The target was large ribosomal subunit protein uL23 from Acidobacteriota: MTKIFDVIRKPLLTEKGQILREKNIQVFEVATWATKHQIKEAVELLLQSKVKAIRTVRIPSRTKRLGRFVGTSNPRKKAYVELAEGAPASE

The starting binder was an antibody Fv: VH: QVQLVQSGAEVKKPGASVKVSCKAFGYTFTNYMIHWVRQAPGQGLEWVGWIIPNNGETNYAQKFQGRVTMTRDTSISTAYMELSRLRSDDTAVYYCARAAITELLMDIWGQGTMVTVSS VL: DIQMTQSPSSVSASVGDRVTIACRASESDDLDINWYQQRPGKAPQLLIYANSILQSGVPSRFSGSGSGTDFTLTINSLQPEDFATYYCQQSWFRGATFGGGTKLEIK

A model of the two together, with the target as the first chain:
């Protein structure tokens, strides 16, 4: 069983993300190797809510300087998770 | 009114344990994580760990792994932090703070519990 | 682990001044930074989340900006009630990291 927090790294909160949350869509950064099935399983356990749909977007690596060496940033993955009954509004 | 109310100040000797409580009012306890954050006198904020009340899962900062245990009792909307094998540098104010699981924002904090560890 | 470094550690300013506090992350990962205010003897309070979004009830004289590894909190037209310590913070499900704090003293 994949641990929830190996799959889901953090929620993503932007002004656009706030609009999506009003439409019952939660946005998370997830592990790049995570499949939609693993994300669905993890989110349903985390929020104890049923997932209606998942969309994922890969954010490719970016080149960056690390002192006198050139390296790359880690690639990232976003998940847009539509809940059947939504997470409760902030109280 | 949404609030977190913590147990009273504690004075302990080195080697003892302390258990601090954090009771939630005015919101659905199981929808929010509870973080524990401490602050030694004159120092900054230091994250200790969190608990997810709906399933009891915890995550502790590496520094406290093996010495801290976080629990909850959902029937009374209360979270607990127990720190064992106390030493003088554990003297601090210990705060609980809630964060919505979907946001991880510590928006409501308890009043803090002073734990003093002295010979 | 991501380390958060704040500067300056303290600043002295007058009512009406503009104050800027900096926060730097040890790694660039397009972090979203939260800012907290702590008045003497009180628990911290959330001011800003997601780098720049004001928490409900926070005056518009507070603003946040930044991306990558460099973030700032700005207080325009400093008021007497802004005398406090300010902390930046990054969090994810596996943990949270606070900056060392910046104490704002009003002359």
């Amino acid at each position: 069983m994949t641990k929830i927090f190996d799959v889901i790294r953090k929620p993503l909160l932007t002004e656009k993300g706030q609009i999506l949350r009003e439409k019952n869509i939660q946005v998370f950064e997830v592990a790049t190797w995570a499949t939609k099935h693993q994300i669905k399983e993890a989110v349903e356990l985390l929020l104890q809510s049923k997932v209606k749909a998942i969309r994922t977007v890969r954010i490719p690596s970016r080149t960056k300087r690390l002192g006198r060496f050139v390296g790359t940033s880690n690639p990232r993955k976003k998940a847009y998770v539509e809940l059947a009954e939504g997470a409760p509004a902030s109280e | 009114q949404v609030q977190l109310v913590q147990s009273g100040a504690e004075v302990k000797k080195p080697g003892a344990s302390v258990k601090v409580s954090c009771k939630a009012f005015g919101y659905t306890f199981t929808n929010y994580m509870i973080h524990w954050v401490r602050q030694a006198p004159g120092q900054g904020l230091e994250w200790v760990g969190w608990i997810i009340p709906n399933n009891g899962e915890t995550n502790y900062a590496q520094k406290f792994q093996g010495r801290v245990t976080m629990t909850r009792d959902t029937s009374i909307s209360t979270a607990y932090m127990e720190l064992s094998r106390l030493r003088s540098d554990d003297t601090a104010v210990y705060y609980c703070a809630r964060a919505a699981i979907t946001e991880l924002l510590m928006d409501i904090w308890g009043q803090g519990t002073m734990v003093t560890v002295s010979s | 682990d991501i380390q958060m470094t704040q500067s300056p550690s303290s600043v002295s300013a007058s009512v009406g001044d503009r104050v800027t506090i900096a926060c730097r992350a040890s790694e660039s990962d397009d972090l979203d930074i939260n800012w907290y205010q702590q008045r003497p003897g009180k628990a911290p309070q959330l001011l800003i989340y997601a780098n720049s979004i004001l928490q409900s009830g926070v005056p518009s004289r507070f603003s946040g900006s930044g991306s990558g590894t460099d973030f700032t909190l700005t207080i325009n037209s400093l008021q007497p009630e802004d005398f406090a310590t300010y902390y930046c913070q990054q969090s994810w499900f596996r943990g949270a990291t606070f900056g060392g704090g910046t104490k704002l003293e009003i002359k």

Heavy- and light-chain residues carry the prefixes H: and L:, and target residues have none. Numbering is sequential along each chain and follows no antibody scheme.

The site included nonpolar residues (Ile4, Phe5, Ile8, Pro11, Leu13, Phe28 and Leu45 to Leu47), charged ones (Arg9, Lys10, Arg21, Glu29 and Arg76), and the tail ending at Glu91. All structures and changes in binding described here came from computation, not experiment.

## Variant 1

L:S28Y + L:Y49N + L:F93I altered the starting design, the initial running best. L:Ser28 had hydrogen-bonded through its backbone to Lys64, and L:Tyr49 had bonded to Gln18. L:Phe93 had nestled among Phe5, Ile8 to Pro11, Phe28 and Leu46, pairing backbones with Arg9. The variant scored far below the start. It had no reliable pose, possibly because isoleucine could not fill the ring's space.

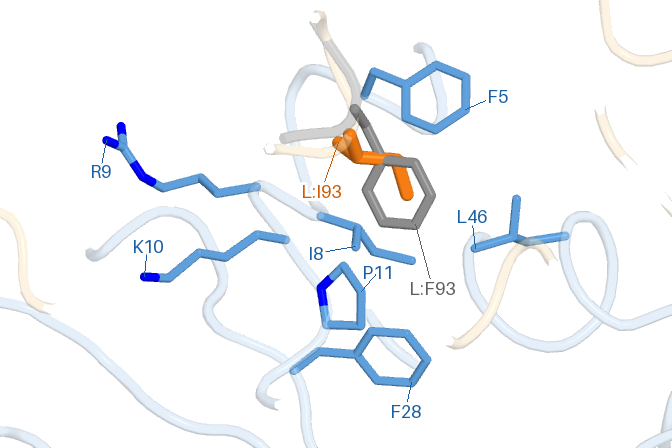
L:F93I beside Phe5, Pro11 and Phe28, with the old side chain gray, the new one orange and target residues blue. Only one of the repeated predictions is pictured each time, with dashes for its possible hydrogen bonds; a bond that most other predictions lack is treated as absent in the text.

## Variant 2

L:S28L + L:D29Y + L:Y49T changed the partners of Lys64 and Gln18 and removed a negative charge near Glu29. A much weaker binder was expected. Any relief of charge repulsion was evidently insufficient, but without a dependable pose the cause remained unclear.

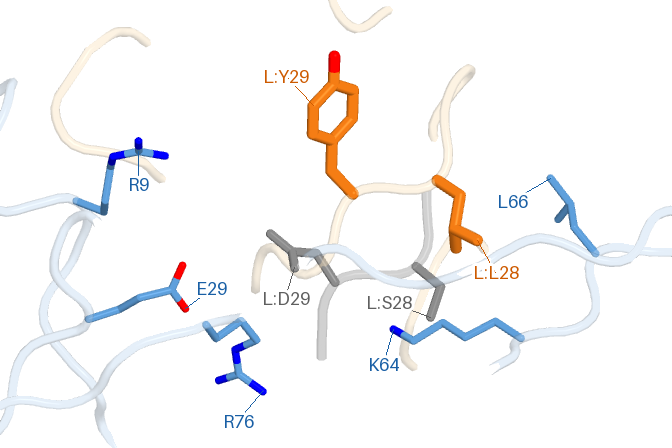
L:D29Y and L:S28L near Glu29, Lys64 and Arg76.

## Variant 3

In H:N31M + H:Y32A + H:W50M, the outgoing residues had touched Pro88, hydrogen-bonded to the Glu91 backbone and rested against Phe5, respectively. The set was predicted to be harmful. The binder's placement became uncertain, perhaps reflecting the loss of two large aromatic side chains.

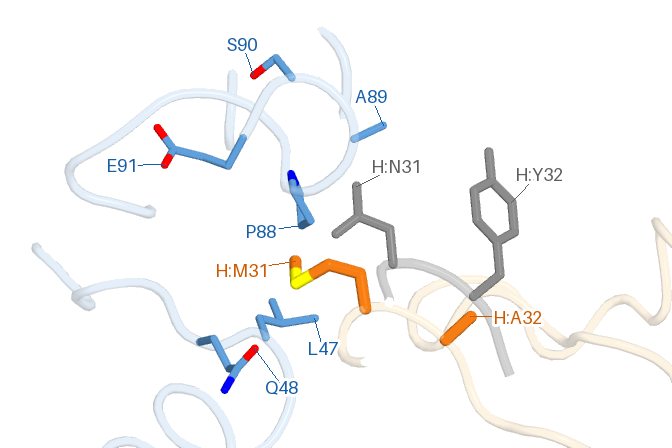
H:N31M and H:Y32A alongside Pro88 to Glu91.

## Variant 4

H:Y32K + L:F93E + L:R94W replaced the tyrosine bonded to Glu91, the ring beside Phe28, and an arginine that contacted Phe5 and formed a salt bridge with Asp6. These mutations were expected to hurt badly. No clear pose emerged. Burying glutamate among nonpolar residues is generally costly and may have contributed.

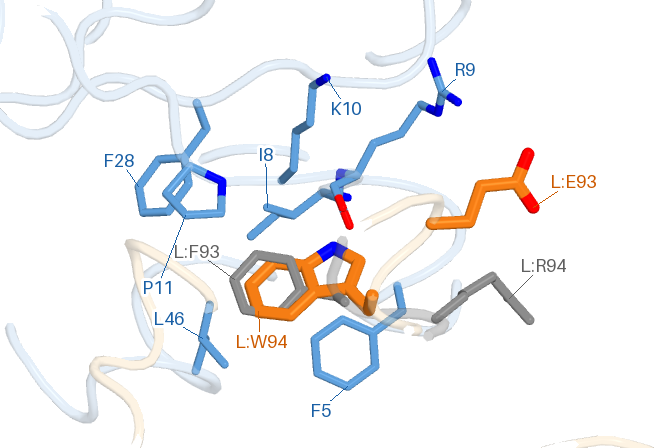
L:F93E and L:R94W near Phe5, Arg9 and Phe28, with the variant overlaid on the earlier design's pose.

## Variant 5

Before H:T28Y + L:D32F + L:I53Y, the threonine had hydrogen-bonded to Glu91, the aspartate had grazed Lys10, Leu12 and Leu13, and the isoleucine had met Glu15. The modelled interface deteriorated sharply. Three added rings may have crowded the site, though there was no trustworthy structure to check.

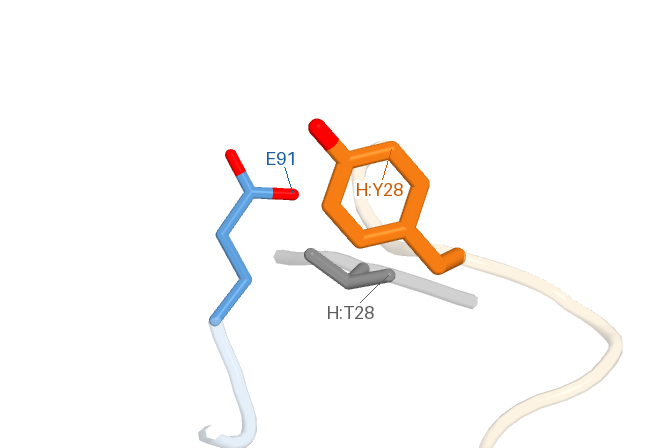
H:T28Y next to Glu91.

## Variant 6

H:E57A + L:S91T + L:F93G removed the ring beside Phe28 altogether. H:Glu57 had only brushed Ile4 and Phe5, as L:Ser91 had Lys10. The result scored far below the running best and could not be placed reliably. Glycine would plausibly leave a cavity and loosen the backbone paired with Arg9.

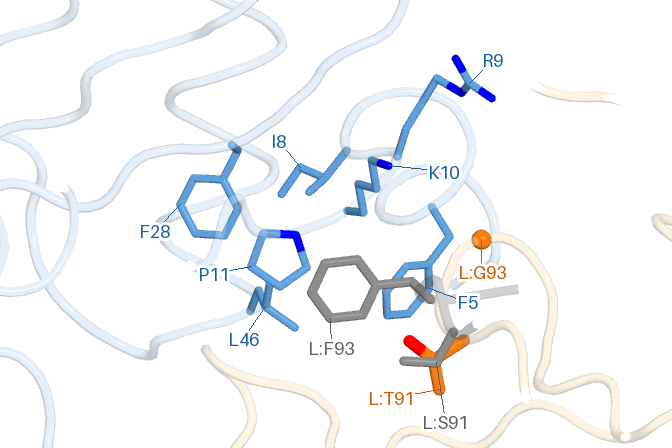
L:F93G and L:S91T with Phe5, Lys10 and Phe28.

## Variant 7

H:I101F + L:S28R + L:F93H replaced an isoleucine lying against Leu46 and Leu47, the serine bonded to Lys64, and the phenylalanine beside Phe28. This was expected to be a weaker binder. Its pose was unresolved. Histidine kept a ring, but perhaps one too small and polar for those surroundings.

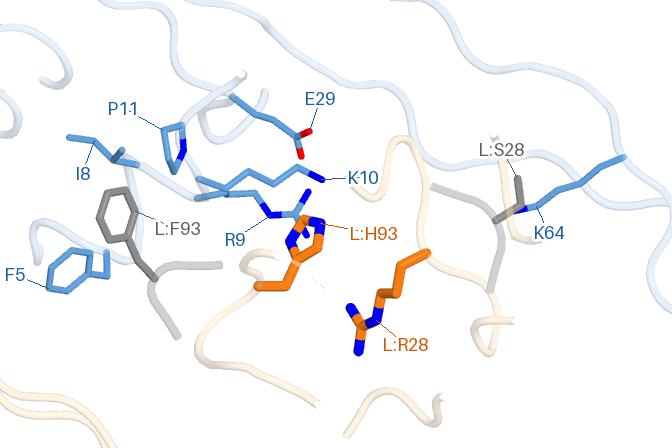
L:F93H and L:S28R with Phe5, Pro11 and Lys64, the variant superimposed on the earlier design's pose.

## Variant 8

L:L31I + L:Q55H + L:F93I again changed the ring beside Phe28, along with a leucine that skimmed Lys10 and a glutamine lacking steady target contact. The combination was predicted to be very harmful, and no convincing pose formed. Since the other two residues had little contact to lose, L:F93I was the likeliest cause, although it was not tested alone.

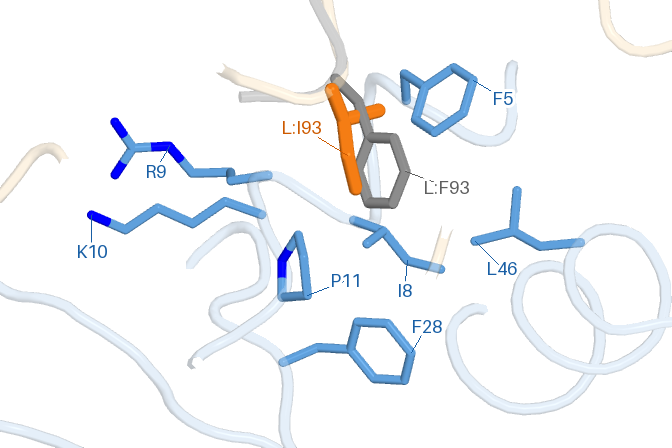
L:F93I among Ile8, Pro11, Phe28 and Leu46.

## Variant 9

H:E103Q + L:D30N + L:W92Q introduced three amides. H:Glu103 had touched Leu13 and formed a salt bridge with Arg21, L:Asp30 had paired with Arg62 and Arg76, and L:Trp92 had leaned on Lys10. The variant scored above the start and became the running best.

H:Gln103 stayed against Leu13, and L:Gln92 against Lys10. L:Asn30 hydrogen-bonded to Glu29 and Arg76 and, through its backbone, to Lys10. That lysine also gained a salt bridge with L:Asp32 and packing from H:Leu104. An amide both donates and accepts hydrogen bonds, which may have suited this patch of mixed charge despite the lost salt bridges.

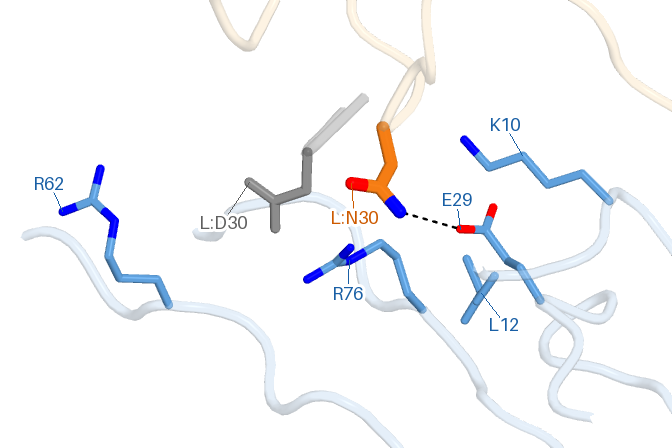
L:D30N with Lys10, Glu29, Arg62 and Arg76.

## Variant 10

H:N31R + H:N54G + H:T58I came next. H:Asn31 had contacted Pro88 and Glu91, H:Asn54 had rested on Gln48, and H:Thr58 had no steady partner. The modelled interface improved, and all three mutations were carried forward.

H:Arg31 kept Pro88 and hydrogen-bonded to the backbones of Leu47 and Gln48. H:Gly54 and H:Ile58 only grazed Gln48 and Phe5, respectively. The H:Thr30 backbone gained a bond to Gln48, while H:Tyr27 left Glu91. Arginine's reach and the room freed by glycine may together have improved the fit around Gln48.

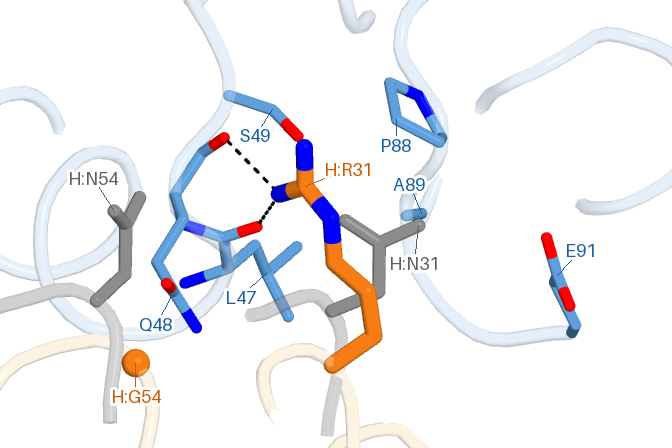
H:N31R and H:N54G near Leu47, Gln48 and Pro88.

## Variant 11

H:N55D + H:E57W + L:F93M changed an asparagine bonded to the Leu45 backbone, a glutamate now lying against Ile4 and Leu45, and the ring beside Phe28. Together they were expected to hurt.

H:Asp55 lost the hydrogen bond, and H:Trp57 held only Ile4. L:Met93 preserved the Arg9 backbone pairing but lost Lys10, Pro11 and Phe28. Methionine seemed an incomplete substitute for the ring, and a charged aspartate side chain cannot donate to a backbone carbonyl.

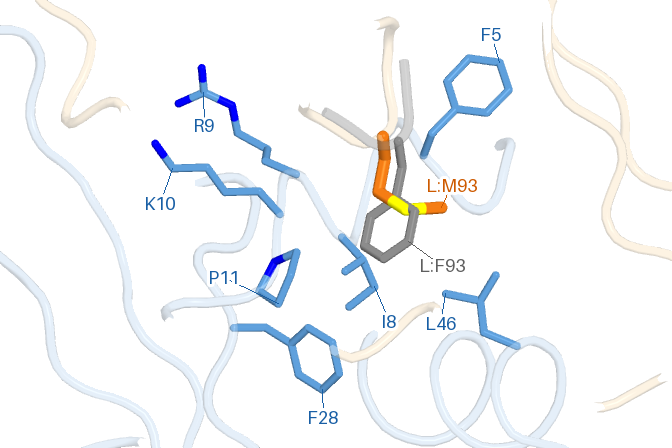
L:F93M amid Phe5, Arg9, Pro11 and Phe28.

## Variant 12

With H:T30S + H:L104Y + L:D29Y, the binder exchanged the threonine bonded to Gln48, the leucine on Lys10 and Pro11, and an aspartate without steady contact. It scored far below the running best, with no credible pose. Tyrosine may have been too bulky at H:104, but L:D29Y, shared with variant 2, was also suspect.

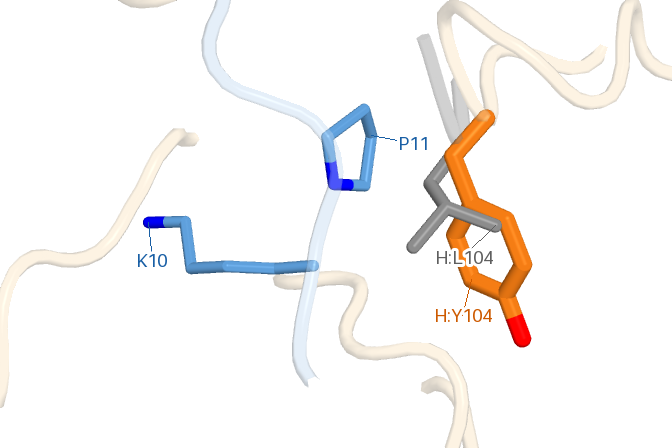
H:L104Y beside Lys10 and Pro11.

## Variant 13

H:A100S + H:L104N + L:N30D altered an alanine grazing Ser90, the leucine on Lys10 and Pro11, and the asparagine bonded to Glu29. Weaker binding was predicted.

The restored L:Asp30 kept Lys10 and Arg76 but faced Glu29 with a like charge. H:Asn104 retained only Pro11, H:Ser100 had no steady contact, and H:Tyr32 lost Glu91. Repulsion and reduced packing probably both contributed.

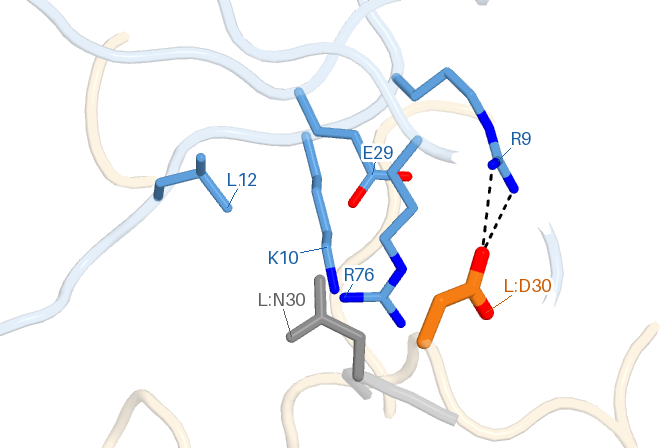
L:N30D near Lys10, Glu29 and Arg76.

## Variant 14

H:I58R + L:L31D + L:F93N put charges at two positions that had lightly touched Phe5 and Lys10, and an amide in place of the ring beside Phe28. The modelled interface deteriorated severely, leaving the pose undetermined. Losing nonpolar bulk at L:93 was again a plausible cause.

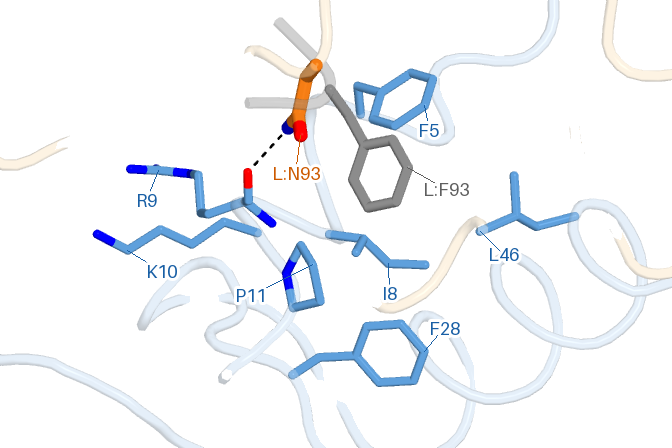
L:F93N with Phe5, Ile8, Phe28 and Leu46.

## Variant 15

In H:G54S + H:I101T + H:T102W, the old glycine had skimmed Gln48, the isoleucine had covered Leu46 and Leu47, and the threonine had met Gln26 and Leu47. This was expected to be a much weaker binder.

H:Ser54 bonded to Gln48, and H:Trp102 spread across Pro11, Leu13, Arg21, Gln26 and Phe28. However, H:Thr101 lost steady contact, the H:Asn55 bond to Leu45 broke, and H:Glu57 no longer packed there. The new contacts apparently could not compensate for releasing Leu45 to Leu47.

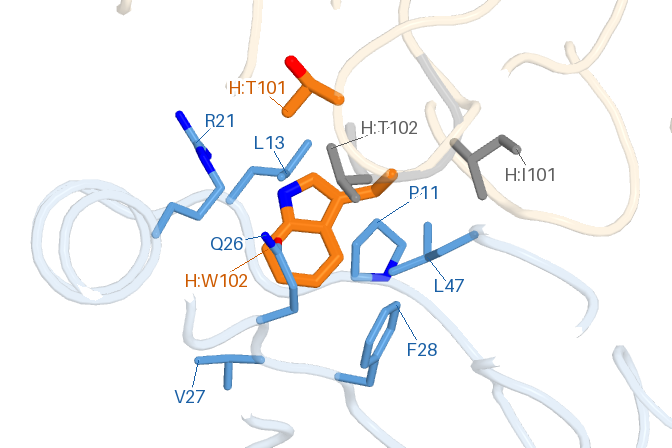
H:T102W and H:I101T near Arg21, Gln26, Phe28 and Leu47.

## Variant 16

H:E57I + H:I101P + L:R94S replaced the glutamate on Ile4 and Leu45, the isoleucine on Leu46 and Leu47, and the arginine that touched Phe5 and paired with Asp6. The set was predicted to be helpful and gave a new running best.

H:Ile57 and H:Pro101 kept their predecessors' partners, while L:Ser94 merely brushed Phe5. H:Tyr32 gained a bond to the Ser90 backbone. Isoleucine probably suited its nonpolar neighbours better than glutamate had, and proline may have stiffened its loop.

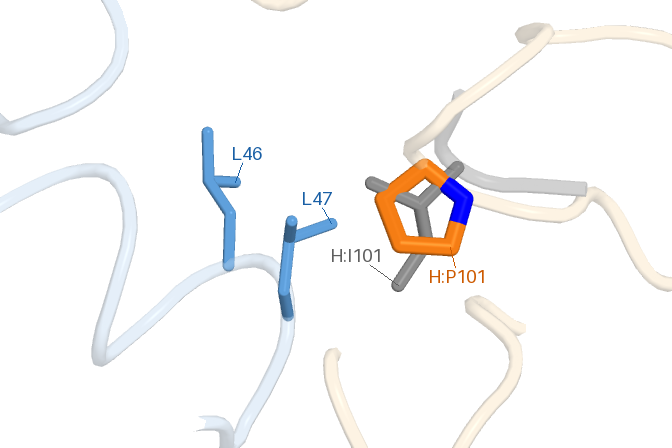
H:I101P beside Leu46 and Leu47.

## Variant 17

H:T102Y + H:L105F + L:F93H changed the threonine against Gln26 and Leu47, a leucine grazing Leu13, and the ring beside Phe28. The variant scored far below the running best.

H:Tyr102 met Arg21, Leu47 and Pro88, and H:Phe105 still only grazed Leu13. L:His93 kept just a faint contact with Arg9, so the lost packing and backbone pairing there offered the likeliest explanation.

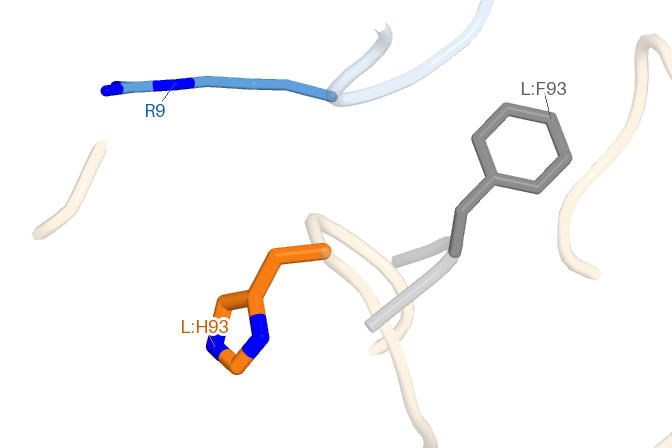
L:F93H near Arg9, with the old binder overlaid on the new pose.

## The best design and its lessons

Variant 16 was the overall best and scored far above the start. It carried H:N31R + H:N54G + H:E57I + H:T58I + H:I101P + H:E103Q + L:D30N + L:W92Q + L:R94S.

Its sequence was: VH: QVQLVQSGAEVKKPGASVKVSCKAFGYTFTRYMIHWVRQAPGQGLEWVGWIIPGNGIINYAQKFQGRVTMTRDTSISTAYMELSRLRSDDTAVYYCARAAPTQLLMDIWGQGTMVTVSS VL: DIQMTQSPSSVSASVGDRVTIACRASESDNLDINWYQQRPGKAPQLLIYANSILQSGVPSRFSGSGSGTDFTLTINSLQPEDFATYYCQQSQFSGATFGGGTKLEIK

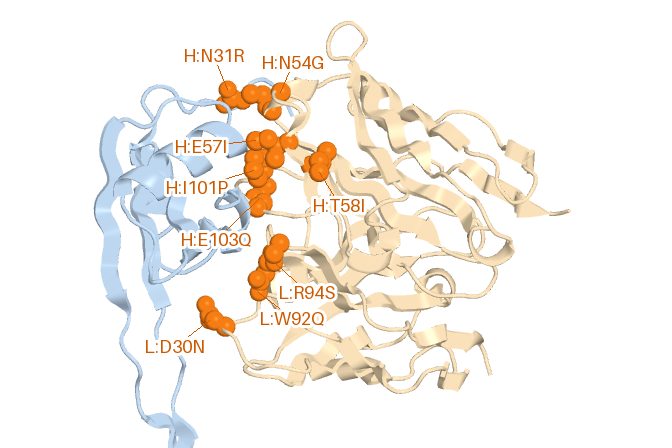
The final complex, with the target pale blue, the binder pale orange and side chains differing from the start as orange spheres.

Because mutations always came in threes, preferences at single positions remained inferences. The predictions most consistently favored phenylalanine at L:93, set among Phe5, Ile8, Pro11, Phe28 and Leu46 with its backbone paired to Arg9. Every variant that replaced it scored lower.

Around that anchor, they favored nonpolar packing: H:Trp50 on Phe5, H:Ile57 on Ile4 and Leu45, H:Pro101 on Leu46 and Leu47, and H:Leu104 on Lys10 and Pro11, with a compact H:Thr102 between Gln26 and Leu47. The preferred polar residues were neutral amides at L:30 and H:55, facing Glu29 and the Leu45 backbone, and aspartate at L:32 opposite Lys10. H:Arg31 and H:Tyr32 added hydrogen bonds, to Ser49 and the Ser90 backbone in the final model.

The predictions disfavored variants with acids at L:30 or H:55, large rings at H:102 or H:104, or small polar residues at H:101 or H:104. They tolerated losing the salt bridges to Asp6, Arg21, Arg62 and Arg76 in designs that kept the nonpolar surface covered.